A binder for this site had to cover exposed hydrophobic side chains while satisfying the polar ones around them. The target, an excisionase-family DNA binding domain from Eggerthellaceae, offered a largely helical surface on which phenylalanines and aliphatic residues lay among hydroxyls, glutamine amides and charged groups. The structures described here were modelled, so every effect on binding is a prediction rather than a measurement.

Target sequence: MLSTKEAATRLGVSEPRVRAMLNKHVLEGTKIGRTWAVSEQSVENRMHTRPSAGRPRKDSSTAPAAPSYDIEAARRLYRECRATLSGTFNSAFLDQAESKEEEDFYVAVSTFFLQKRQQELIEQGVF

Starting minibinder, 88 residues: GIRKAYANVDYRDGTSEDNLPLDVVEGESFEEARLRGAREALREARPERDPSEILLIRVWLIFEEPVQSLTTAYRIDPDGEVEEYQYQ

Modelled complex:
């Protein structure tokens, strides 16, 4: 793990720029109190995808898929989850889950949508 | 109290049995009703299928006040019995 100063030095940018990159998830890290612990691998990946250290990329084709903070990206994920997990449940999701966390996600999200649909039908007098 | 009860049974082949009606027993607690419901759903699932083909059973109980449903997921353990799905 690297400090923001060490990360800034390796990337050829300022520390405020490193903190901005961390807040936008362009760099990976964990905030411990007031201090960032920056992923060394994340910094290394950033260095190897660019010929010139110190120039941040907003939408590089070589950047990993970072989590989006804009509402439209979150809405797309919601719609995709709803489309995939709210109807007839595909057993492949559970049998092919690569971790317990992934399995739990599928069960929890599909059940959430099932309950919402059940509530709608109850309110309409169907059940 | 519990007004109605249903189960959804999902099979490993991607098919399902939806909204199977279950018995309601007056005076049962939430815990008693959901477990008995899961056992009933296992018995009432397609009789030609081995219990190992069942991926998930979800029992949903409809209450009167407020009118709402609560859903509990169950898996089939190695002995062929229902076991409440555990999140970690």
């Amino acid at each position: 793990m690297l400090s923001t100063k060490e990360a800034a030095t390796r990337l050829g940018v300022s520390e405020p720029r490193v903190r901005a990159m961390l807040n936008k998830h362009v760099l990976e890290g964990t905030k411990i109190g007031r201090t960032w612990a920056v992923s060394e691998q994340s910094v290394e990946n950033r260095m190897h995808t660019r010929p010139s250290a110190g120039r941040p990329r907003k939408d590089s084709s070589t950047a990993p898929a970072a989590p989006s903070y804009d509402i439209e990206a979150a809405r797309r994920l919601y719609r995709e989850c709803r489309a995939t997990l709210s109807g007839t449940f595909n057993s492949a999701f559970l049998d092919q889950a690569e971790s317990k966390e992934e399995e739990d996600f599928y069960v929890a999200v599909s059940t959430f949508f099932l309950q919402k649909r059940q509530q709608e039908l109850i309110e309409q007098g169907v059940f | 109290g519990i007004r109605k009860a249903y189960a959804n049974v999902d099979y490993r082949d991607g098919t399902s049995e939806d909204n199977l009606p279950l018995d309601v027993v007056e005076g049962e607690s939430f815990e008693e009703a959901r477990l008995r419901g899961a056992r009933e759903a296992l018995r009432e699932a397609r009789p030609e299928r081995d219990p190992s083909e069942i991926l998930l059973i979800r029992v949903w109980l409809i209450f009167e006040e407020p009118v709402q449903s609560l859903t509990t997921a169950y898996r089939i353990d190695p002995d062929g019995e229902v076991e409440e799905y555990q999140y970690q």

The starting design, which served as the first reference, met the target with its strands and loops. Each variant was made from, and compared with, the reference of the moment, meaning the best design so far.

Computed binding for Y85M was essentially unaltered. The binder's loop tyrosine had hydrogen-bonded to target K100, E103 and D104 and lain against E103 and V107. Methionine kept only V107, and the backbone hydrogen bonds from binder Q86 and Q88 also disappeared. New packing elsewhere, including binder D10 and L56 against target F89, may have compensated. The edit was not kept.

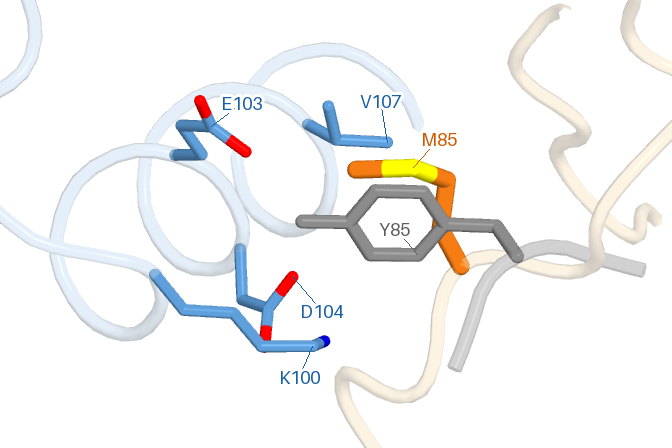
Y85M, with the old side chain in gray, the new one in orange, and target K100, E103, D104 and V107 in blue. Here and below, any dashes link polar atoms that lie close in one sampled model; the text follows the consensus of the predictions, so the two can differ.

Carrying K4I and L55I, the modelled complex appeared less stable than the reference. On binder strand 1, K4 had only grazed target F127, and isoleucine found no lasting partner. On strand 3, I55 kept target S91 but exchanged L94 for F89, which binder D10 and L56 also reached. These contacts did not explain the decline, and neither edit could be blamed alone. Both were dropped.

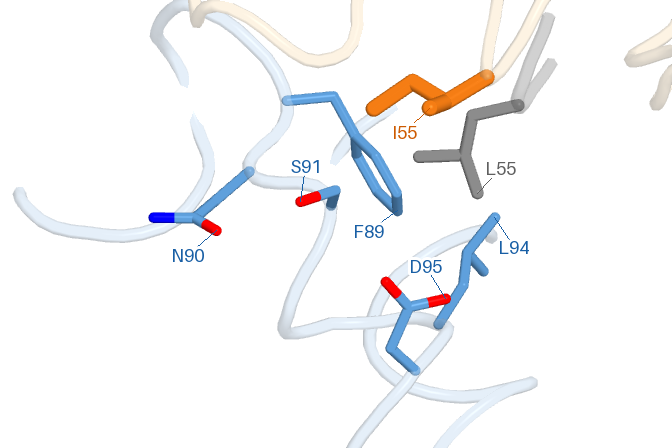
L55I beside target F89, S91, L94 and D95.

Predicted affinity following R58K decreased relative to the reference. From binder strand 3, the arginine had hydrogen-bonded to target S110 and T111 while resting against L114. Lysine preserved the charge and the contacts with S110 and L114, but lost T111. This suggested that the broad guanidinium group bridged the neighbouring polar residues better than an amine could, and R58 stayed.

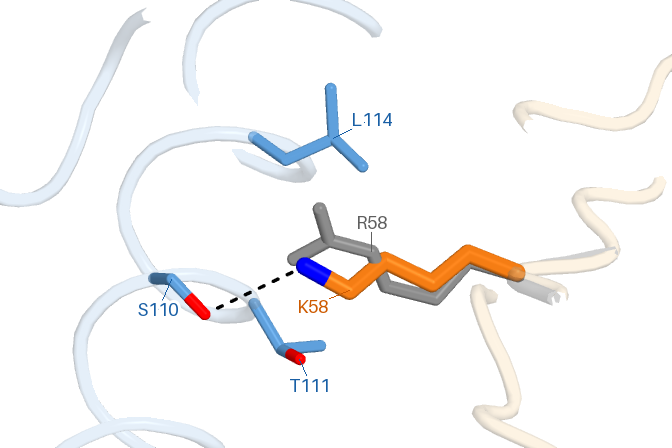
R58K near target S110, T111 and L114, with the old binder laid onto the new pose.

Variant W60R showed a large loss in predicted affinity and was discarded. The tryptophan, also on strand 3, had lain against target Q118 and F127. The arginine variant could not be placed reliably on the target, so its contacts were unknown. Replacing a broad aromatic face with a flexible, charged chain plausibly removed packing on which the interface depended.

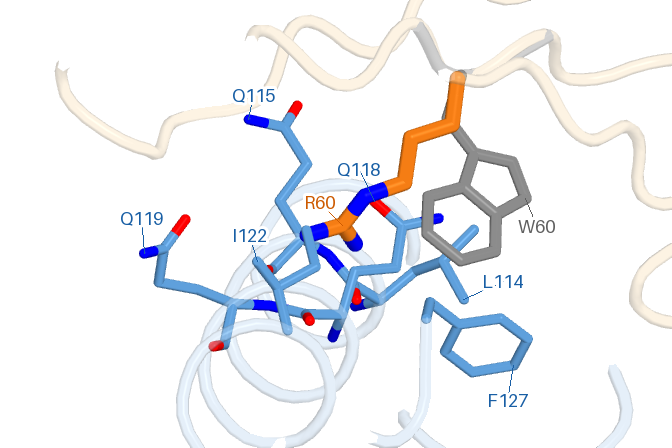
W60R laid onto the earlier design's pose, near target L114, Q118, I122 and F127.

With L55V installed, the design was predicted to be a superior binder. Valine retained leucine's contacts with target S91 and L94 and added F89. Binder D10 also settled against target T88 and F89 and hydrogen-bonded to the F89 backbone. The shorter, β-branched side chain, a type well suited to strands, may have let the sheet fit more closely against this target loop. This variant became the reference.

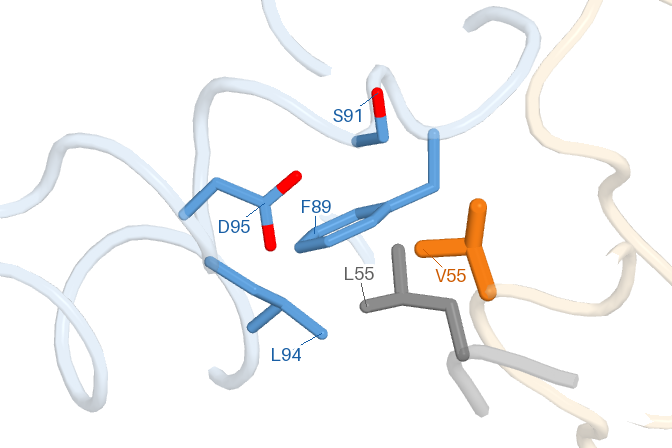
L55V beside target F89, S91, L94 and D95.

Following S69G, the binder was expected to hold the target about as tightly as the reference. The loop serine had only brushed target Q115, Q118, Q119 and I122. Glycine made a backbone hydrogen bond to Q119, and binder T71 gained one to target Q115. Glycine's greater flexibility may have offset these gains, and serine was retained.

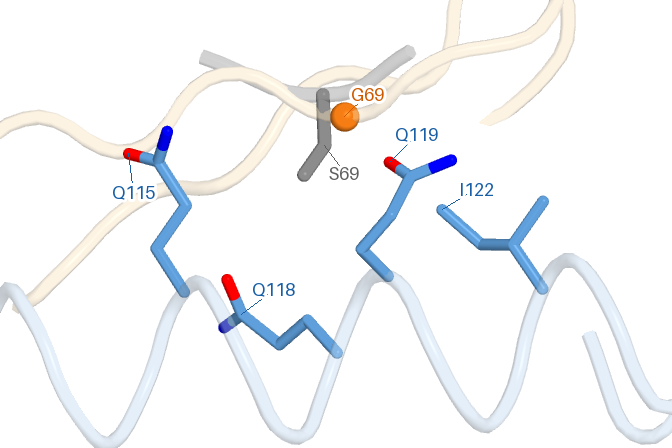
S69G near target Q115, Q118, Q119 and I122.

Computed binding for R58S was far weaker. The arginine's hydrogen bonds to target S110 and T111 vanished, and serine scarcely reached L114. Other binder residues lost their grip too: N8 on target L114, I62 on F127, and D10 its hydrogen bond to the F89 backbone. Serine was probably too short to span the gap between sheet and helix, and the edit was rejected.

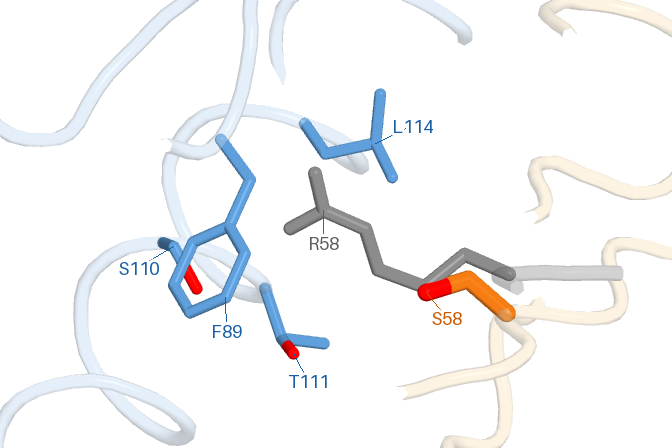
R58S with target F89, S110, T111 and L114.

Carrying N19Y, the modelled complex appeared about as stable as the reference. On binder strand 2, tyrosine kept asparagine's contact with target F127 and extended to L121. However, binder I62 left target I122 and F127, and binder N8 left target L114. The larger ring seemed to trade packing in one place for packing in another, and it was not carried forward.

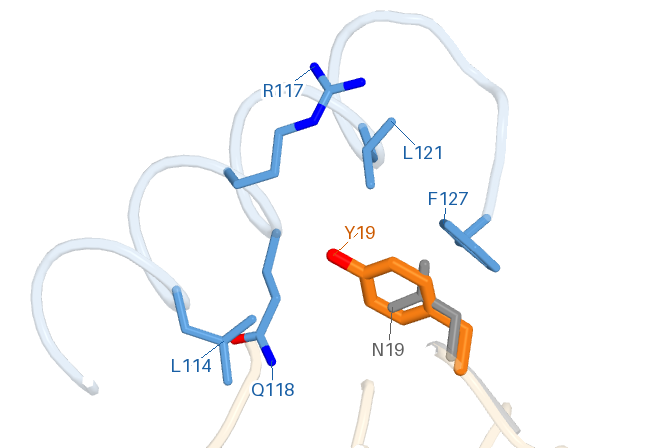
N19Y near target L114, Q118, L121 and F127.

Predicted affinity following V55A and Y87L fell below that of the reference. Alanine on strand 3 touched only target S91, giving up F89 and L94, while leucine in the binder's C-terminal loop kept tyrosine's partners, target D104, V107 and A108. Binder Y85 also lost its hydrogen bond to target K100. Reduced hydrophobic cover at position 55 was a plausible cause, but the edits were not tested separately. Neither was kept.

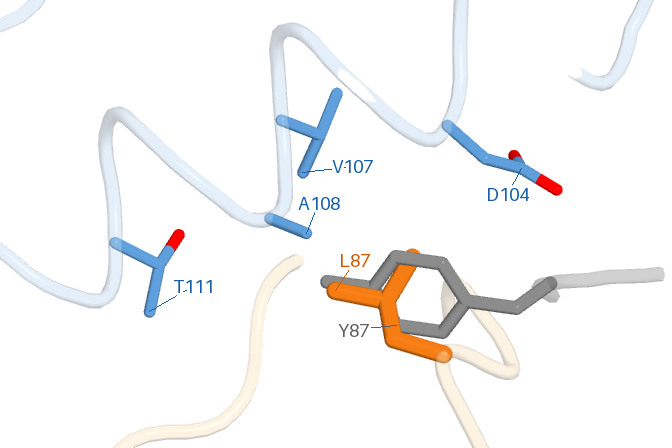
Y87L against target D104, V107, A108 and T111.

Variant R58M brought a large loss in computed affinity. Methionine still lay against target T111 and L114, but the hydrogen bonds to S110 and T111 were gone, as was the one from binder D10 to the target F89 backbone. New backbone hydrogen bonds to target S91 and Q119 did not make up the difference. Together with lysine and serine, this implied that position 58 needed both reach and a hydrogen-bonding tip, and arginine remained.

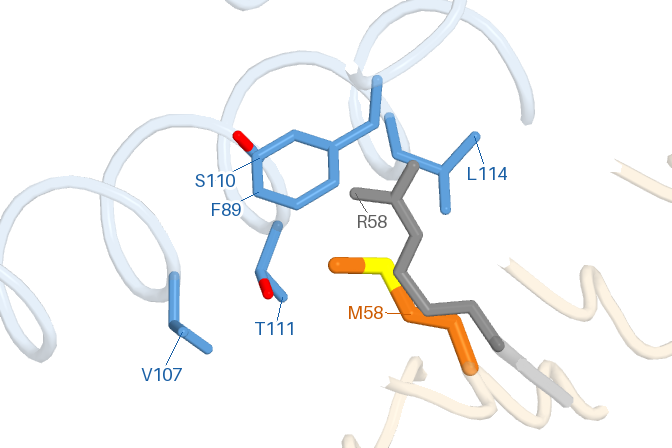
R58M among target F89, V107, S110, T111 and L114.

With Q88H installed, the design was predicted to be an equivalent binder. Like glutamine, histidine at the binder's C terminus leaned on target K100 and hydrogen-bonded through its backbone to D104. A main-chain bond requires no particular side chain, which probably explained the tolerance. The reference was unchanged.

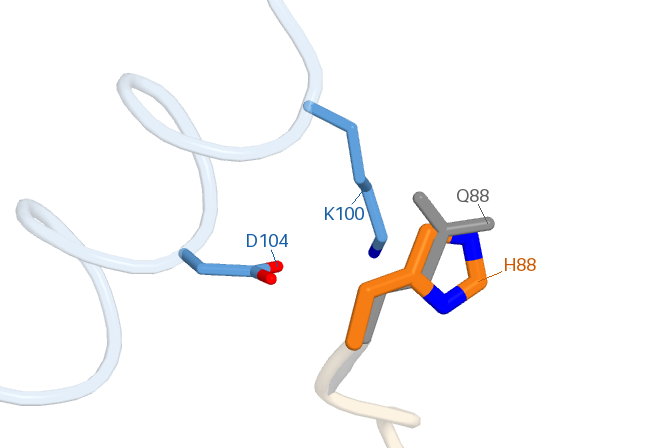
Q88H beside target K100 and D104.

Following R58H and T71I, the binder was expected to bind less tightly. Histidine kept a hydrogen bond to target T111 and packing against T111 and L114, but lost S110. On strand 4, isoleucine gave up threonine's hydrogen bond to target Q118 and lay against L114, Q115 and Q118. Binder D10 again lost its bond to the target F89 backbone. An incomplete bridge at position 58 would fit the earlier substitutions there, although this pair could not isolate it. The variant was set aside.

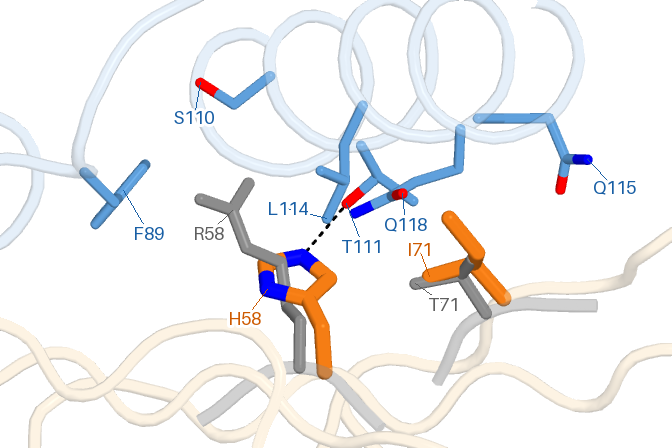
T71I and R58H with target S110, T111, L114, Q115 and Q118.

Computed binding for T71H was about the same as for the reference. Histidine preserved threonine's packing against target T111 and Q115 and its hydrogen bond to Q118, and added L114. Binder N8 and N19 also gained hydrogen bonds to target Q118. The extra polar contacts brought no evident benefit, perhaps because they merely replaced bonds to water, and the edit was not adopted.

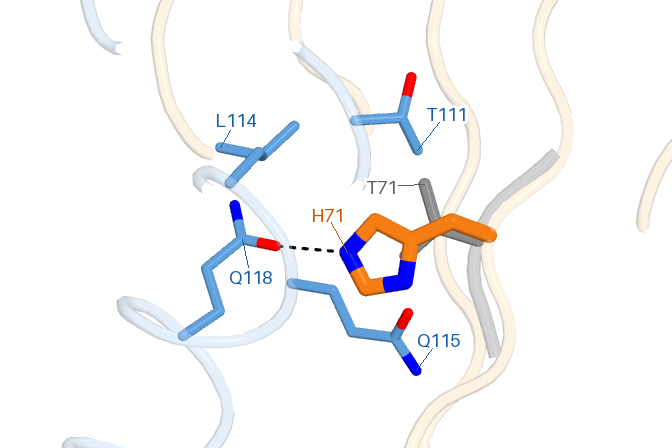
T71H near target T111, L114, Q115 and Q118.

Carrying Y6V, the complex appeared less stable than the reference in the prediction. Both side chains reached from binder strand 1 to target F127, and binder K4 now joined them, so no partner had been lost. A small valine presumably covered the phenylalanine ring less well than an aromatic side chain did. Y6 was retained.

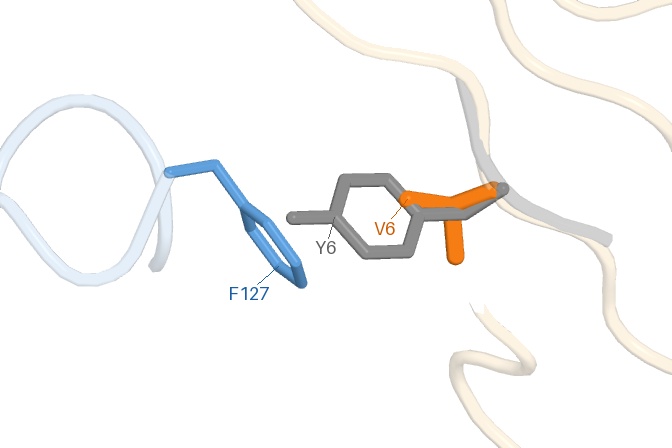
Y6V beside target F127.

Predicted affinity following S69P increased over the reference. Where serine had made only glancing contact, proline rested against target I122 and formed a backbone hydrogen bond to Q115. Binder N19 gained a hydrogen bond to the backbone of target K31, while binder I62 lost target F127. Since glycine had also gained a backbone bond here without benefit, the likelier explanation was proline's ring, which both stiffens a loop and adds nonpolar surface. This variant, with V55 and P69, became the reference.

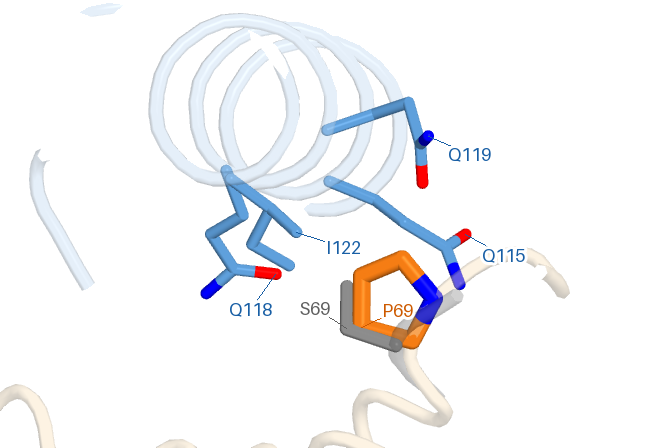
S69P near target Q115, Q118, Q119 and I122, with the old binder laid onto the new pose.

The variant combining S16A and T71I showed a gain in predicted affinity. On strand 2, alanine largely withdrew from target T88, which serine had touched. Isoleucine gave up the hydrogen bond to target Q118, kept T111 and Q115, and added L114. Meanwhile binder N19 took up a hydrogen bond to target Q118, and binder I62 returned to target F127. More hydrophobic packing with Q118 still satisfied could account for the gain, but neither edit was tested alone. T71I had fared differently alongside R58H, a reminder of how little a paired result says about either member. Both edits were carried forward.

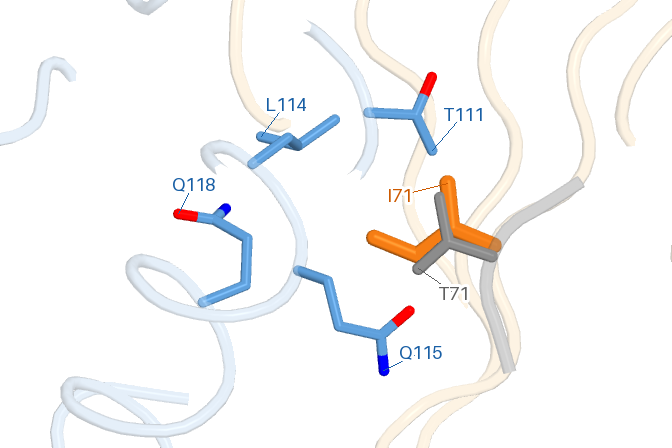
T71I against target T111, L114, Q115 and Q118.

The best design overall combined S16A, L55V, S69P and T71I. It was predicted to bind far better than the starting design, and its interface was modelled with confidence.

Final sequence: GIRKAYANVDYRDGTAEDNLPLDVVEGESFEEARLRGAREALREARPERDPSEIVLIRVWLIFEEPVQPLITAYRIDPDGEVEEYQYQ

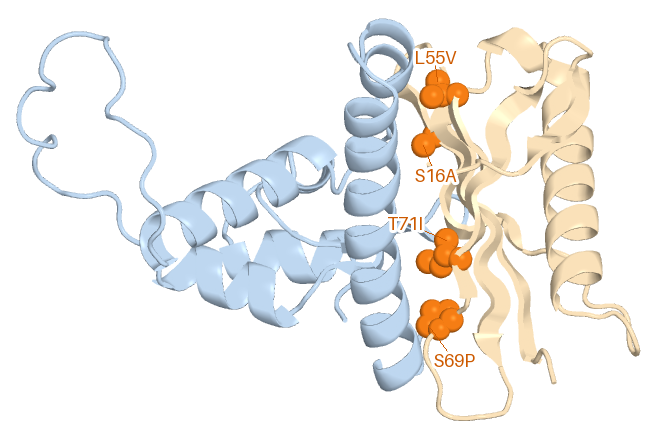
The whole final complex, with the target in pale blue, the binder in pale orange and the side chains that differ from the start as orange spheres.

The predictions favored arginine at binder position 58, long and polar enough to bridge target S110 and T111 while lying against L114. They also favored aromatic side chains at binder positions 6 and 60 around target F127, a compact valine at 55 against target F89, S91 and L94, and proline at 69 beside target I122. Binder position 71 accommodated threonine or histidine, and carried isoleucine, together with A16, in the best design. Salt bridges from binder R12 and R75 to target D95 and E103 were present but untested, while binder positions 19, 85 and 88 tolerated the substitutions tried. The changes to avoid, on these predictions, were shortening R58 or removing its guanidinium group, putting arginine in place of W60, and shrinking Y6 to a small aliphatic residue.